Q: The target is YqfC, an uncharacterized Bacillus subtilis protein: MGQRKNRMKAWLTRALEIPPDVMMDLPRITMVGRLHIYIENHRGLLLFSENEVRLMLKQGQCIISGKNFVIKAILPEEILLEGTIDVVRYVES

The starting antibody Fv is: VH: EVQLVQSGAEVKKPGESLKISCKGSGYDFTFSVLGWVRQMPGKGLEWMGIIFPDDSDTRYSPSFQGQVTISADKSISTAYLQWSSLKASDTAMYYCARIGPWTPSPYGRPYWGQGTLVTVSS VL: QSVLTQPPSVSGAPGQRVTISCTGSSSNTDARLFVHWYQQLPGTAPKLLIYGNDERPSGVPDRFSGSKSGTSASLAITGLQSEDEADYYCQSGGINNGPIVFGGGTKLTVL

Predicted complex (target, then binder):
Amino acid sequence: MGQRKNRMKAWLTRALEIPPDVMMDLPRITMVGRLHIYIENHRGLLLFSENEVRLMLKQGQCIISGKNFVIKAILPEEILLEGTIDVVRYVES
Amino acid sequence: EVQLVQSGAEVKKPGESLKISCKGSGYDFTFSVLGWVRQMPGKGLEWMGIIFPDDSDTRYSPSFQGQVTISADKSISTAYLQWSSLKASDTAMYYCARIGPWTPSPYGRPYWGQGTLVTVSS
Amino acid sequence: QSVLTQPPSVSGAPGQRVTISCTGSSSNTDARLFVHWYQQLPGTAPKLLIYGNDERPSGVPDRFSGSKSGTSASLAITGLQSEDEADYYCQSGGINNGPIVFGGGTKLTVL
């Protein structure tokens, strides 16, 4: 699990030509179609329901509204969701 | 050191209003979520609702929707629980709690206030 | 609304080991959520014993321990002492029912 996670992050860094230290610091939401949502560099899950995901970030929070959310995988700073995204917004502190 | 300090005990009559407070210190008040918990005499813990102090988004348990108001003033790191018209059945201990993330995180440790006893009697 | 099920009471003699269970739903999502444990002595506020399934805050004796497997969590108390007589609550974030879910509480009696 940890090695698979590390390879995913390394692949994304290389594919997007983003410096590795920038990739490690920024919150990222990657959608694969309308069905899969991958979130990196969050600091924890504050709220989860079928319609809403609220994540703690280094600064502020990220709120994702939608439908039929299911957690497929969750790690300290990464989460894989299935569901339909309607709105993504950030709340700054 | 993280602390949540609640306002003092209250003795009220039915029909009176009341606003009790919970002041956080030792952390960024907007960092996580704050919840209010009721414990009626001899009973278990019941969550009433939560507030995200950063944007004041507030969520209530179905049993408490419309019965109380939860609010926060992040400029003074304070959350509030408020009744417009108290009933004898509101007699209980009320706690505030900082609720951490649900996932593995160093920020996941919850902290509780000392409680505020509210007594409502004729 | 999600429910955390605890036995209403448990008992043990001084020096023995007791465990208190806290069982959530069988969903994959609930299997990933943290469980916290609180001790409430008579007439006092709840005190955090265990957070994040198995972490002890400073000042909590190591005879208190927590564990979680899937949707089932357990608080273990070894070397039972009379001052352990209290109510014990588990708490986790609820799916579909809000961010706070408490178990119904378990009264521990020291015989």

How does it sit on the target?

A: The prediction cannot place it with any confidence. All structures and outcomes here are computed, with effects judged at the modelled interface rather than measured. Numbering runs sequentially along each chain, and binder residues are marked VH or VL.

Q: Is predicted binding better after VH D54Y and D55E, or not?

A: Far better, yes. A defined pose emerges, with VH Y54 against target V91 and VH E55 forming a salt bridge to target R54. An aromatic ring plausibly suits valine better than a carboxylate does, though neither CDR-H2 mutation is isolated. This mutant becomes the parent.

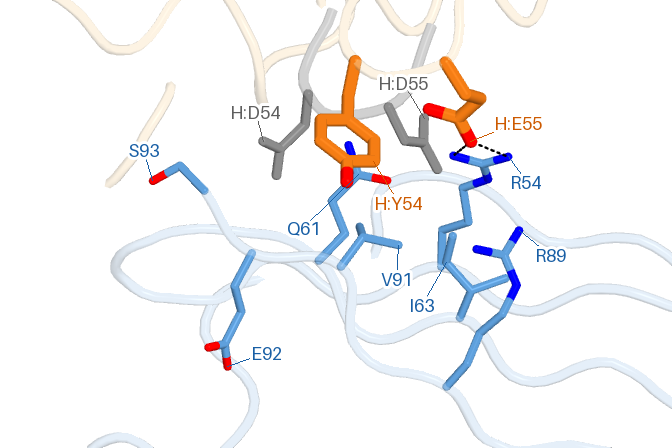
VH D54Y and D55E near target R54 and V91, with old side chains gray, new ones orange and target residues blue. In every panel, a dashed line is a polar contact in that particular model; only those that persist from model to model count as bonds in the text.

Q: Quick sanity check on VH F31N with VL D30R: gain, loss, or wash?

A: A predicted wash, so the parent stays. VH F31 lies against target G60 and V91 through S93. Asparagine keeps G60, meets target M56 and hydrogen-bonds to the target backbone at L57 and K58, apparently an even trade. VL position 30 makes no lasting contact either way.

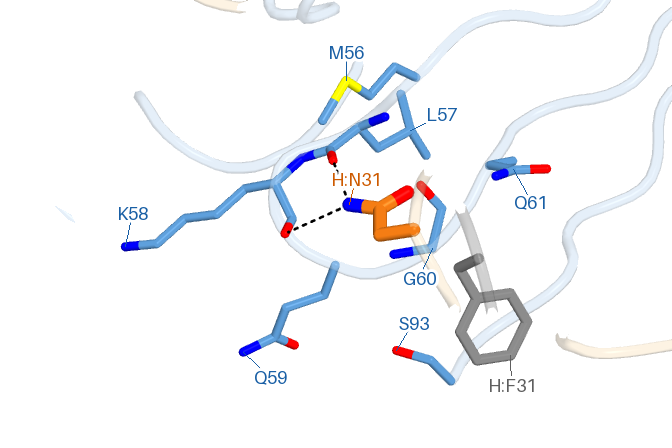
VH F31N near target M56, L57, K58 and G60.

Q: Characterise the binding outcome of VH T103L with VL G94V.

A: Impaired binding is predicted, so both are dropped. Leucine keeps VH T103's contact with target I74 but cannot replace its hydrogen bond to the target L45 backbone. VL G94 only grazes target F48, whereas valine meets target L46 and L47. The added bulk may fit poorly at either site.

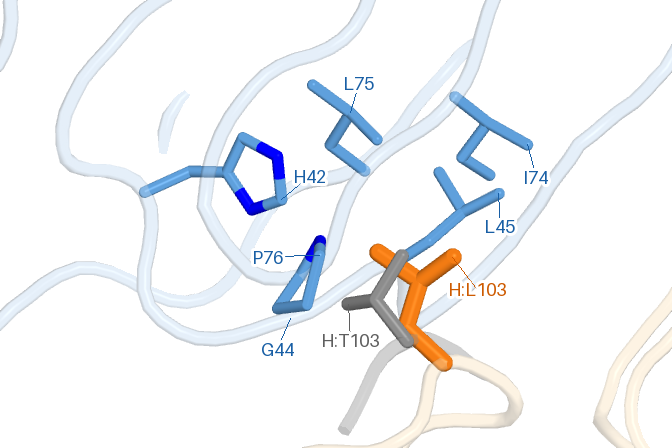
VH T103L near target G44, L45 and I74.

Q: Is binding better after VH P101W and VL G94E?

A: No, it's predicted to be far worse, and the parent stays. VH P101 nestles against target G44 and M56; tryptophan meets target L47 and F48 instead. The pose shifts, taking VH W102 off target L45 and L47, while VL E94 finds no steady partner. The large ring may be displacing CDR-H3.

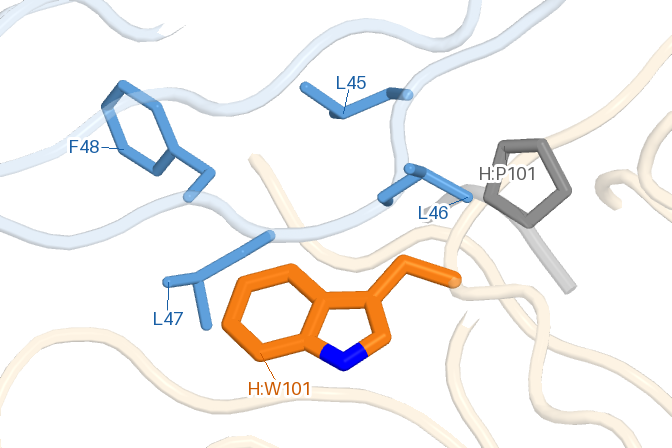
VH P101W near target L47 and F48, with the old binder overlaid on the new pose.

Q: VH F31Y alone: gain, loss, or wash?

A: A wash in the model, and not kept. Tyrosine preserves phenylalanine's contacts and adds a hydrogen bond to the target E92 backbone, which may only repay the cost of taking its hydroxyl out of water.

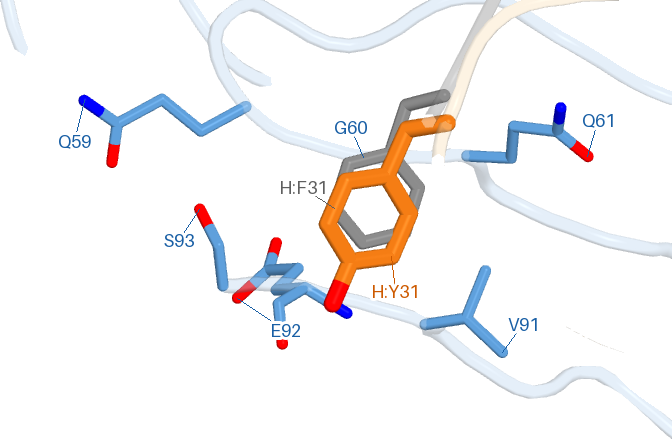
VH F31Y near target G60, V91, E92 and S93.

Q: Characterise the outcome of VH E55D with VL R32F.

A: Predicted binding is impaired, so the parent stands. The shorter acid still pairs with target R54. VL R32 hydrogen-bonds to the target I71 backbone, whereas phenylalanine holds no contact. Contacts with target M56, L75 and P76 also lapse elsewhere, and neither mutation can be singled out.

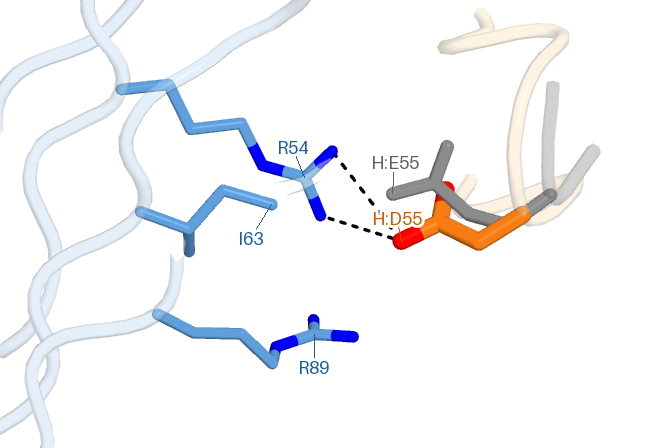
VH E55D near target R54 and R89.

Q: Is binding better after VH F31L, R59K and S105W, or not?

A: Not. It's predicted to be far worse, and all three are dropped. VH L31 loses target V91 and E92, while VH K59 preserves the salt bridge to target E52. VH W105 gives up serine's hydrogen bond to the target R43 backbone, and nearby VH T103 lets go of target L45 and I74. Tryptophan's bulk may unsettle the loop.

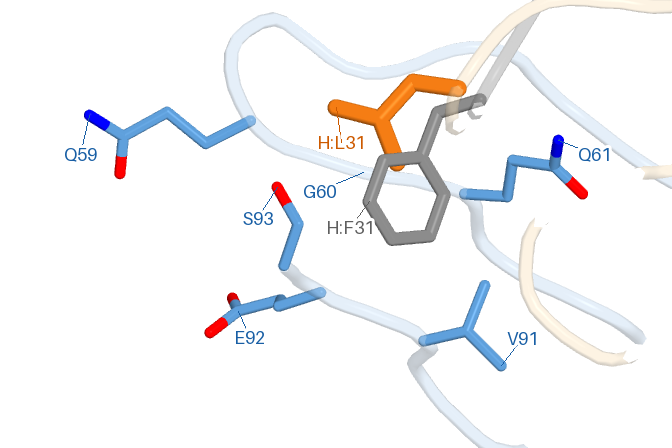
VH F31L near target G60, V91 and S93.

Q: Quick check on VL I95A: gain, loss, or wash?

A: A predicted wash, so isoleucine stays. Alanine no longer reaches target F48, but VH W102 and T103 gain contacts with target L45. Either those compensate or the lost contact matters little.

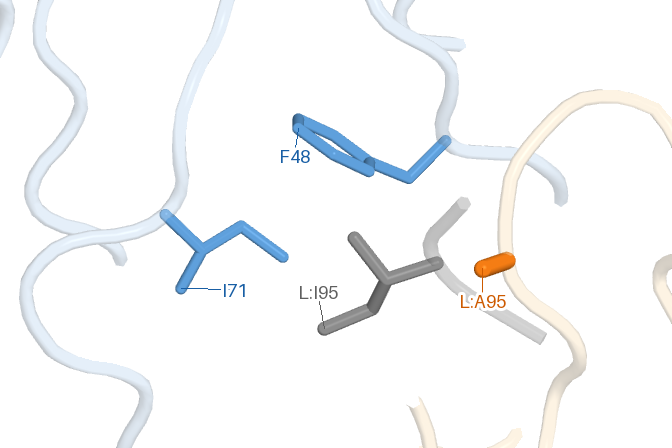
VL I95A near target F48 and I71.

Q: How would you characterise VL R32I?

A: Essentially unchanged binding in the prediction, and the parent holds. The hydrogen bond to the target I71 backbone gives way to nonpolar contact with target F48 and I71. Meanwhile VH W102 loses target L47 and F48, perhaps cancelling any benefit.

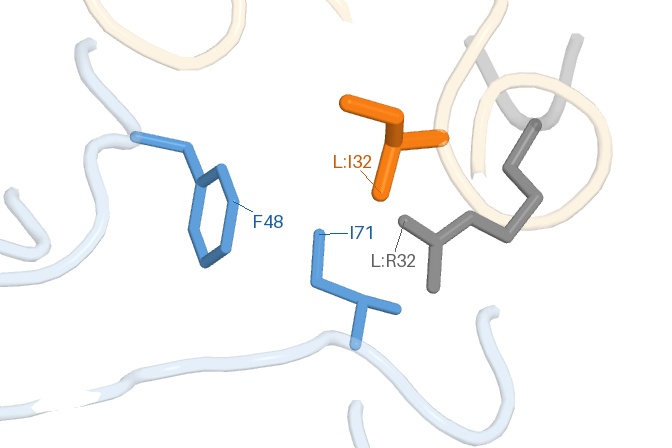
VL R32I near target F48 and I71, with the old binder overlaid on the new pose.

Q: Is binding better after VH F31N, Y54I and E55D?

A: Better, yes, as modelled, and this is the new parent. Where VH Y54 rests on target V91, isoleucine also covers target G60, Q61, E92 and S93, much of VH F31's former patch. VH N31 hydrogen-bonds to target Q61 and the backbone of target L57 and G60, while VH D55 retains the salt bridge. Neither VH F31N nor E55D brings a gain in its earlier pairing, which suggests isoleucine or the combination is responsible.

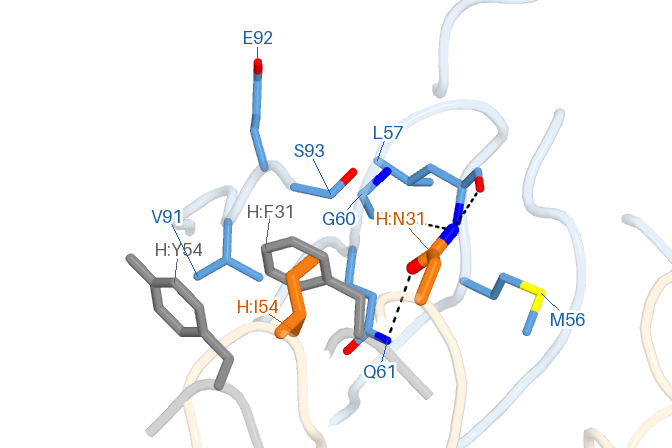
VH F31N and Y54I near target L57, G60, Q61 and V91.

Q: VH I54Q with P104V: gain, loss, or wash?

A: A large predicted loss, so neither is kept. Glutamine bonds to the target E92 backbone but surrenders target G60 and Q61, and VH N31 also loses target G60. VH position 104 merely brushes target P76 either way. The patch may prefer a hydrophobic partner, or proline may be holding CDR-H3 in shape.

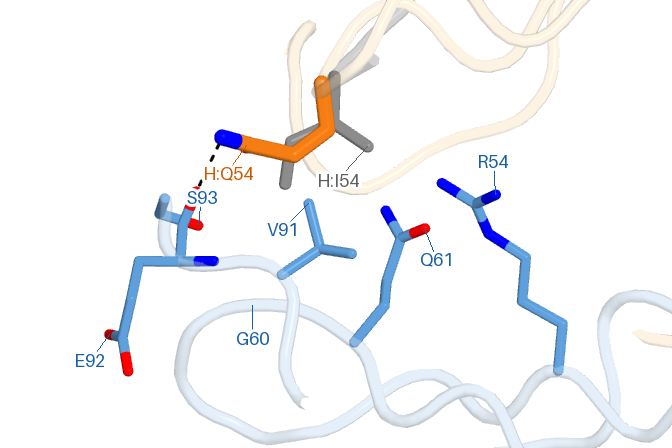
VH I54Q near target G60, Q61, V91 and E92.

Q: Characterise the binding outcome of VL F34Y.

A: Predicted binding is about the same, and phenylalanine stays. Tyrosine loses the contact with target I74, while VH Y107 gains contacts with target R43 and M56, possibly balancing it.

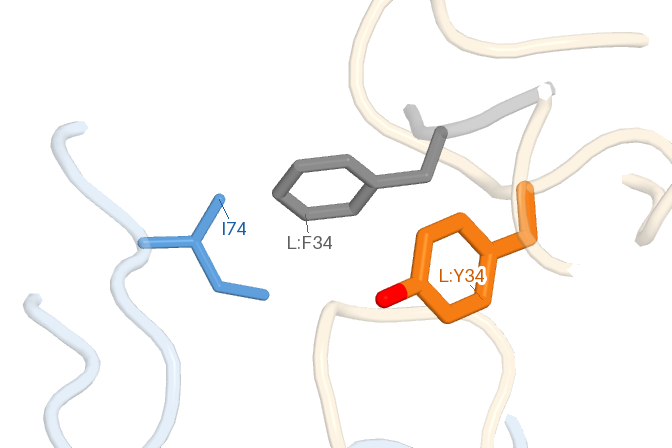
VL F34Y near target I74.

Q: Does binding improve with VH N31L and F52Y?

A: No, it's computed to be worse, and the parent stays. Leucine remains against target G60 but cannot make asparagine's side-chain hydrogen bonds. VH F52 lies on target L46, L47 and R54; tyrosine exchanges both leucine contacts for a bond to the target L46 backbone. Either exchange could be costly.

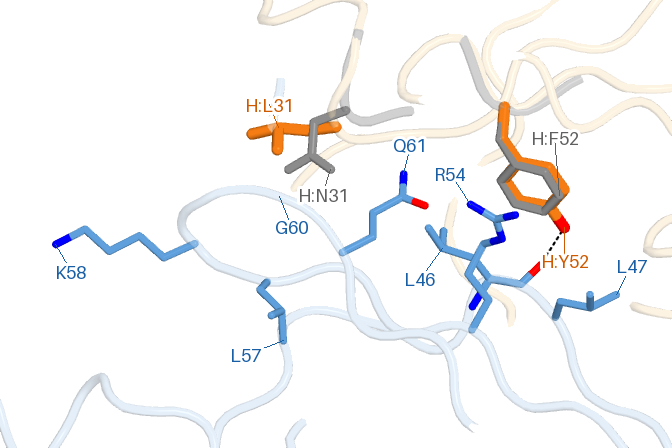
VH N31L and F52Y near target L46, L47, R54 and G60.

Q: Quick check on VH W102F: gain, loss, or wash?

A: A modelled wash, so tryptophan remains. The smaller ring rests on target L46 instead of L45 and F48. The backbone-to-backbone hydrogen bond with target L45 survives, which may explain why either aromatic serves.

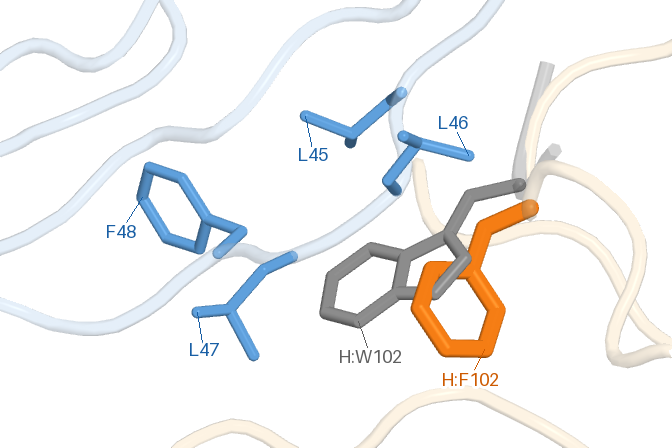
VH W102F near target L45, L46 and F48.

Q: Characterise the outcome of VL R32L.

A: Slightly improved binding is predicted, making this the parent. Arginine touches target I71 and K72 and hydrogen-bonds to their backbone, while leucine has no stable contact. The contacts don't explain the gain.

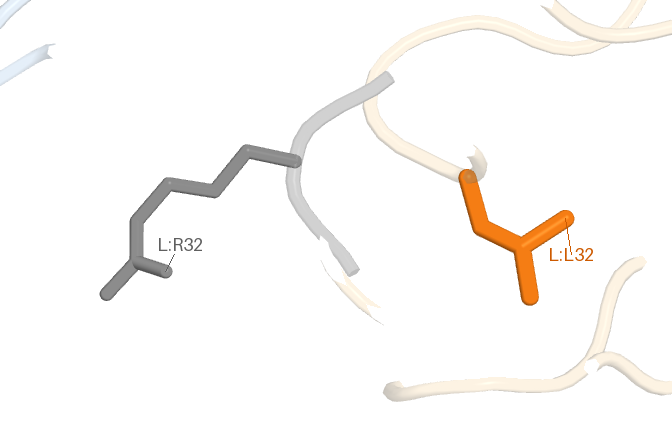
VL R32L, with the old binder overlaid on the new pose and no target residue close enough to draw.

Q: Is binding better after VH T103G and P106K with VL G93N?

A: Not better; it's predicted to be about the same, and none is kept. Glycine loses threonine's hold on target L45 and I74, VH position 106 remains unengaged, and VL N93 just skims target L45. VH S105 also loses its bond to target R43. New contacts with target M56 may compensate.

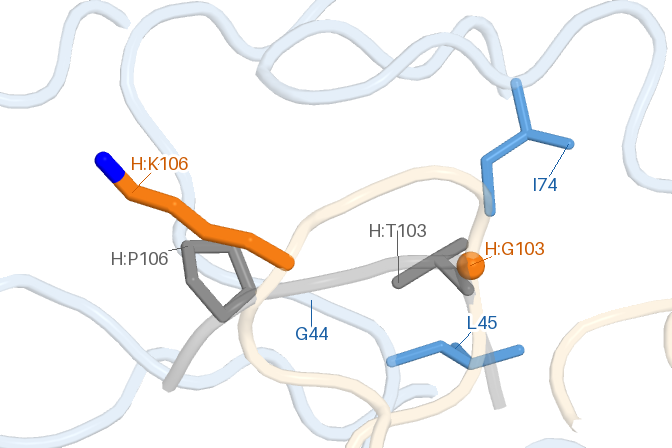
VH T103G and P106K near target G44, L45 and I74.

Q: Which design comes out best overall?

A: The one carrying VH F31N, VH D54I and VL R32L, with VH position 55 back at its original aspartate. It has a confidently modelled interface and far better predicted binding than the start: VH: EVQLVQSGAEVKKPGESLKISCKGSGYDFTNSVLGWVRQMPGKGLEWMGIIFPIDSDTRYSPSFQGQVTISADKSISTAYLQWSSLKASDTAMYYCARIGPWTPSPYGRPYWGQGTLVTVSS VL: QSVLTQPPSVSGAPGQRVTISCTGSSSNTDALLFVHWYQQLPGTAPKLLIYGNDERPSGVPDRFSGSKSGTSASLAITGLQSEDEADYYCQSGGINNGPIVFGGGTKLTVL

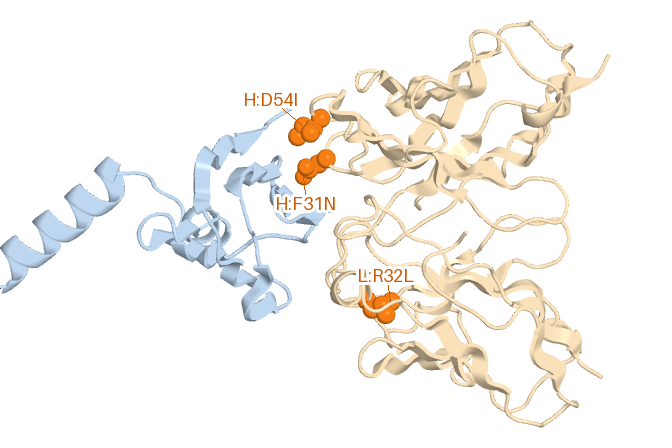
The final complex, with the target pale blue, the binder pale orange and side chains that differ from the start as orange spheres.

Q: So what does this target want from a binder?

A: The predictions favor a VH-led interface. Hydrophobic VH I54 covers the patch around target Q61 and V91, beside a small hydrogen-bonding VH N31. VH V33 and F52 give target L46 nonpolar partners. Acids at VH 55 and 57 pair with target R54, and a base at VH 59 with target E52. In CDR-H3, they favor compact VH P101 and an aromatic at VH 102, whose backbone bonds to target L45.

The light chain is more forgiving: VL F34 and I95 can each lose their contact at little predicted cost, and leucine is slightly preferred to arginine at VL 32. The predictions disfavor added bulk at VH 101, 103 and 105, as well as the pairs VH I54Q with P104V, VH N31L with F52Y, and VH E55D with VL R32F. All those warnings come from combined mutations, so individual blame remains uncertain.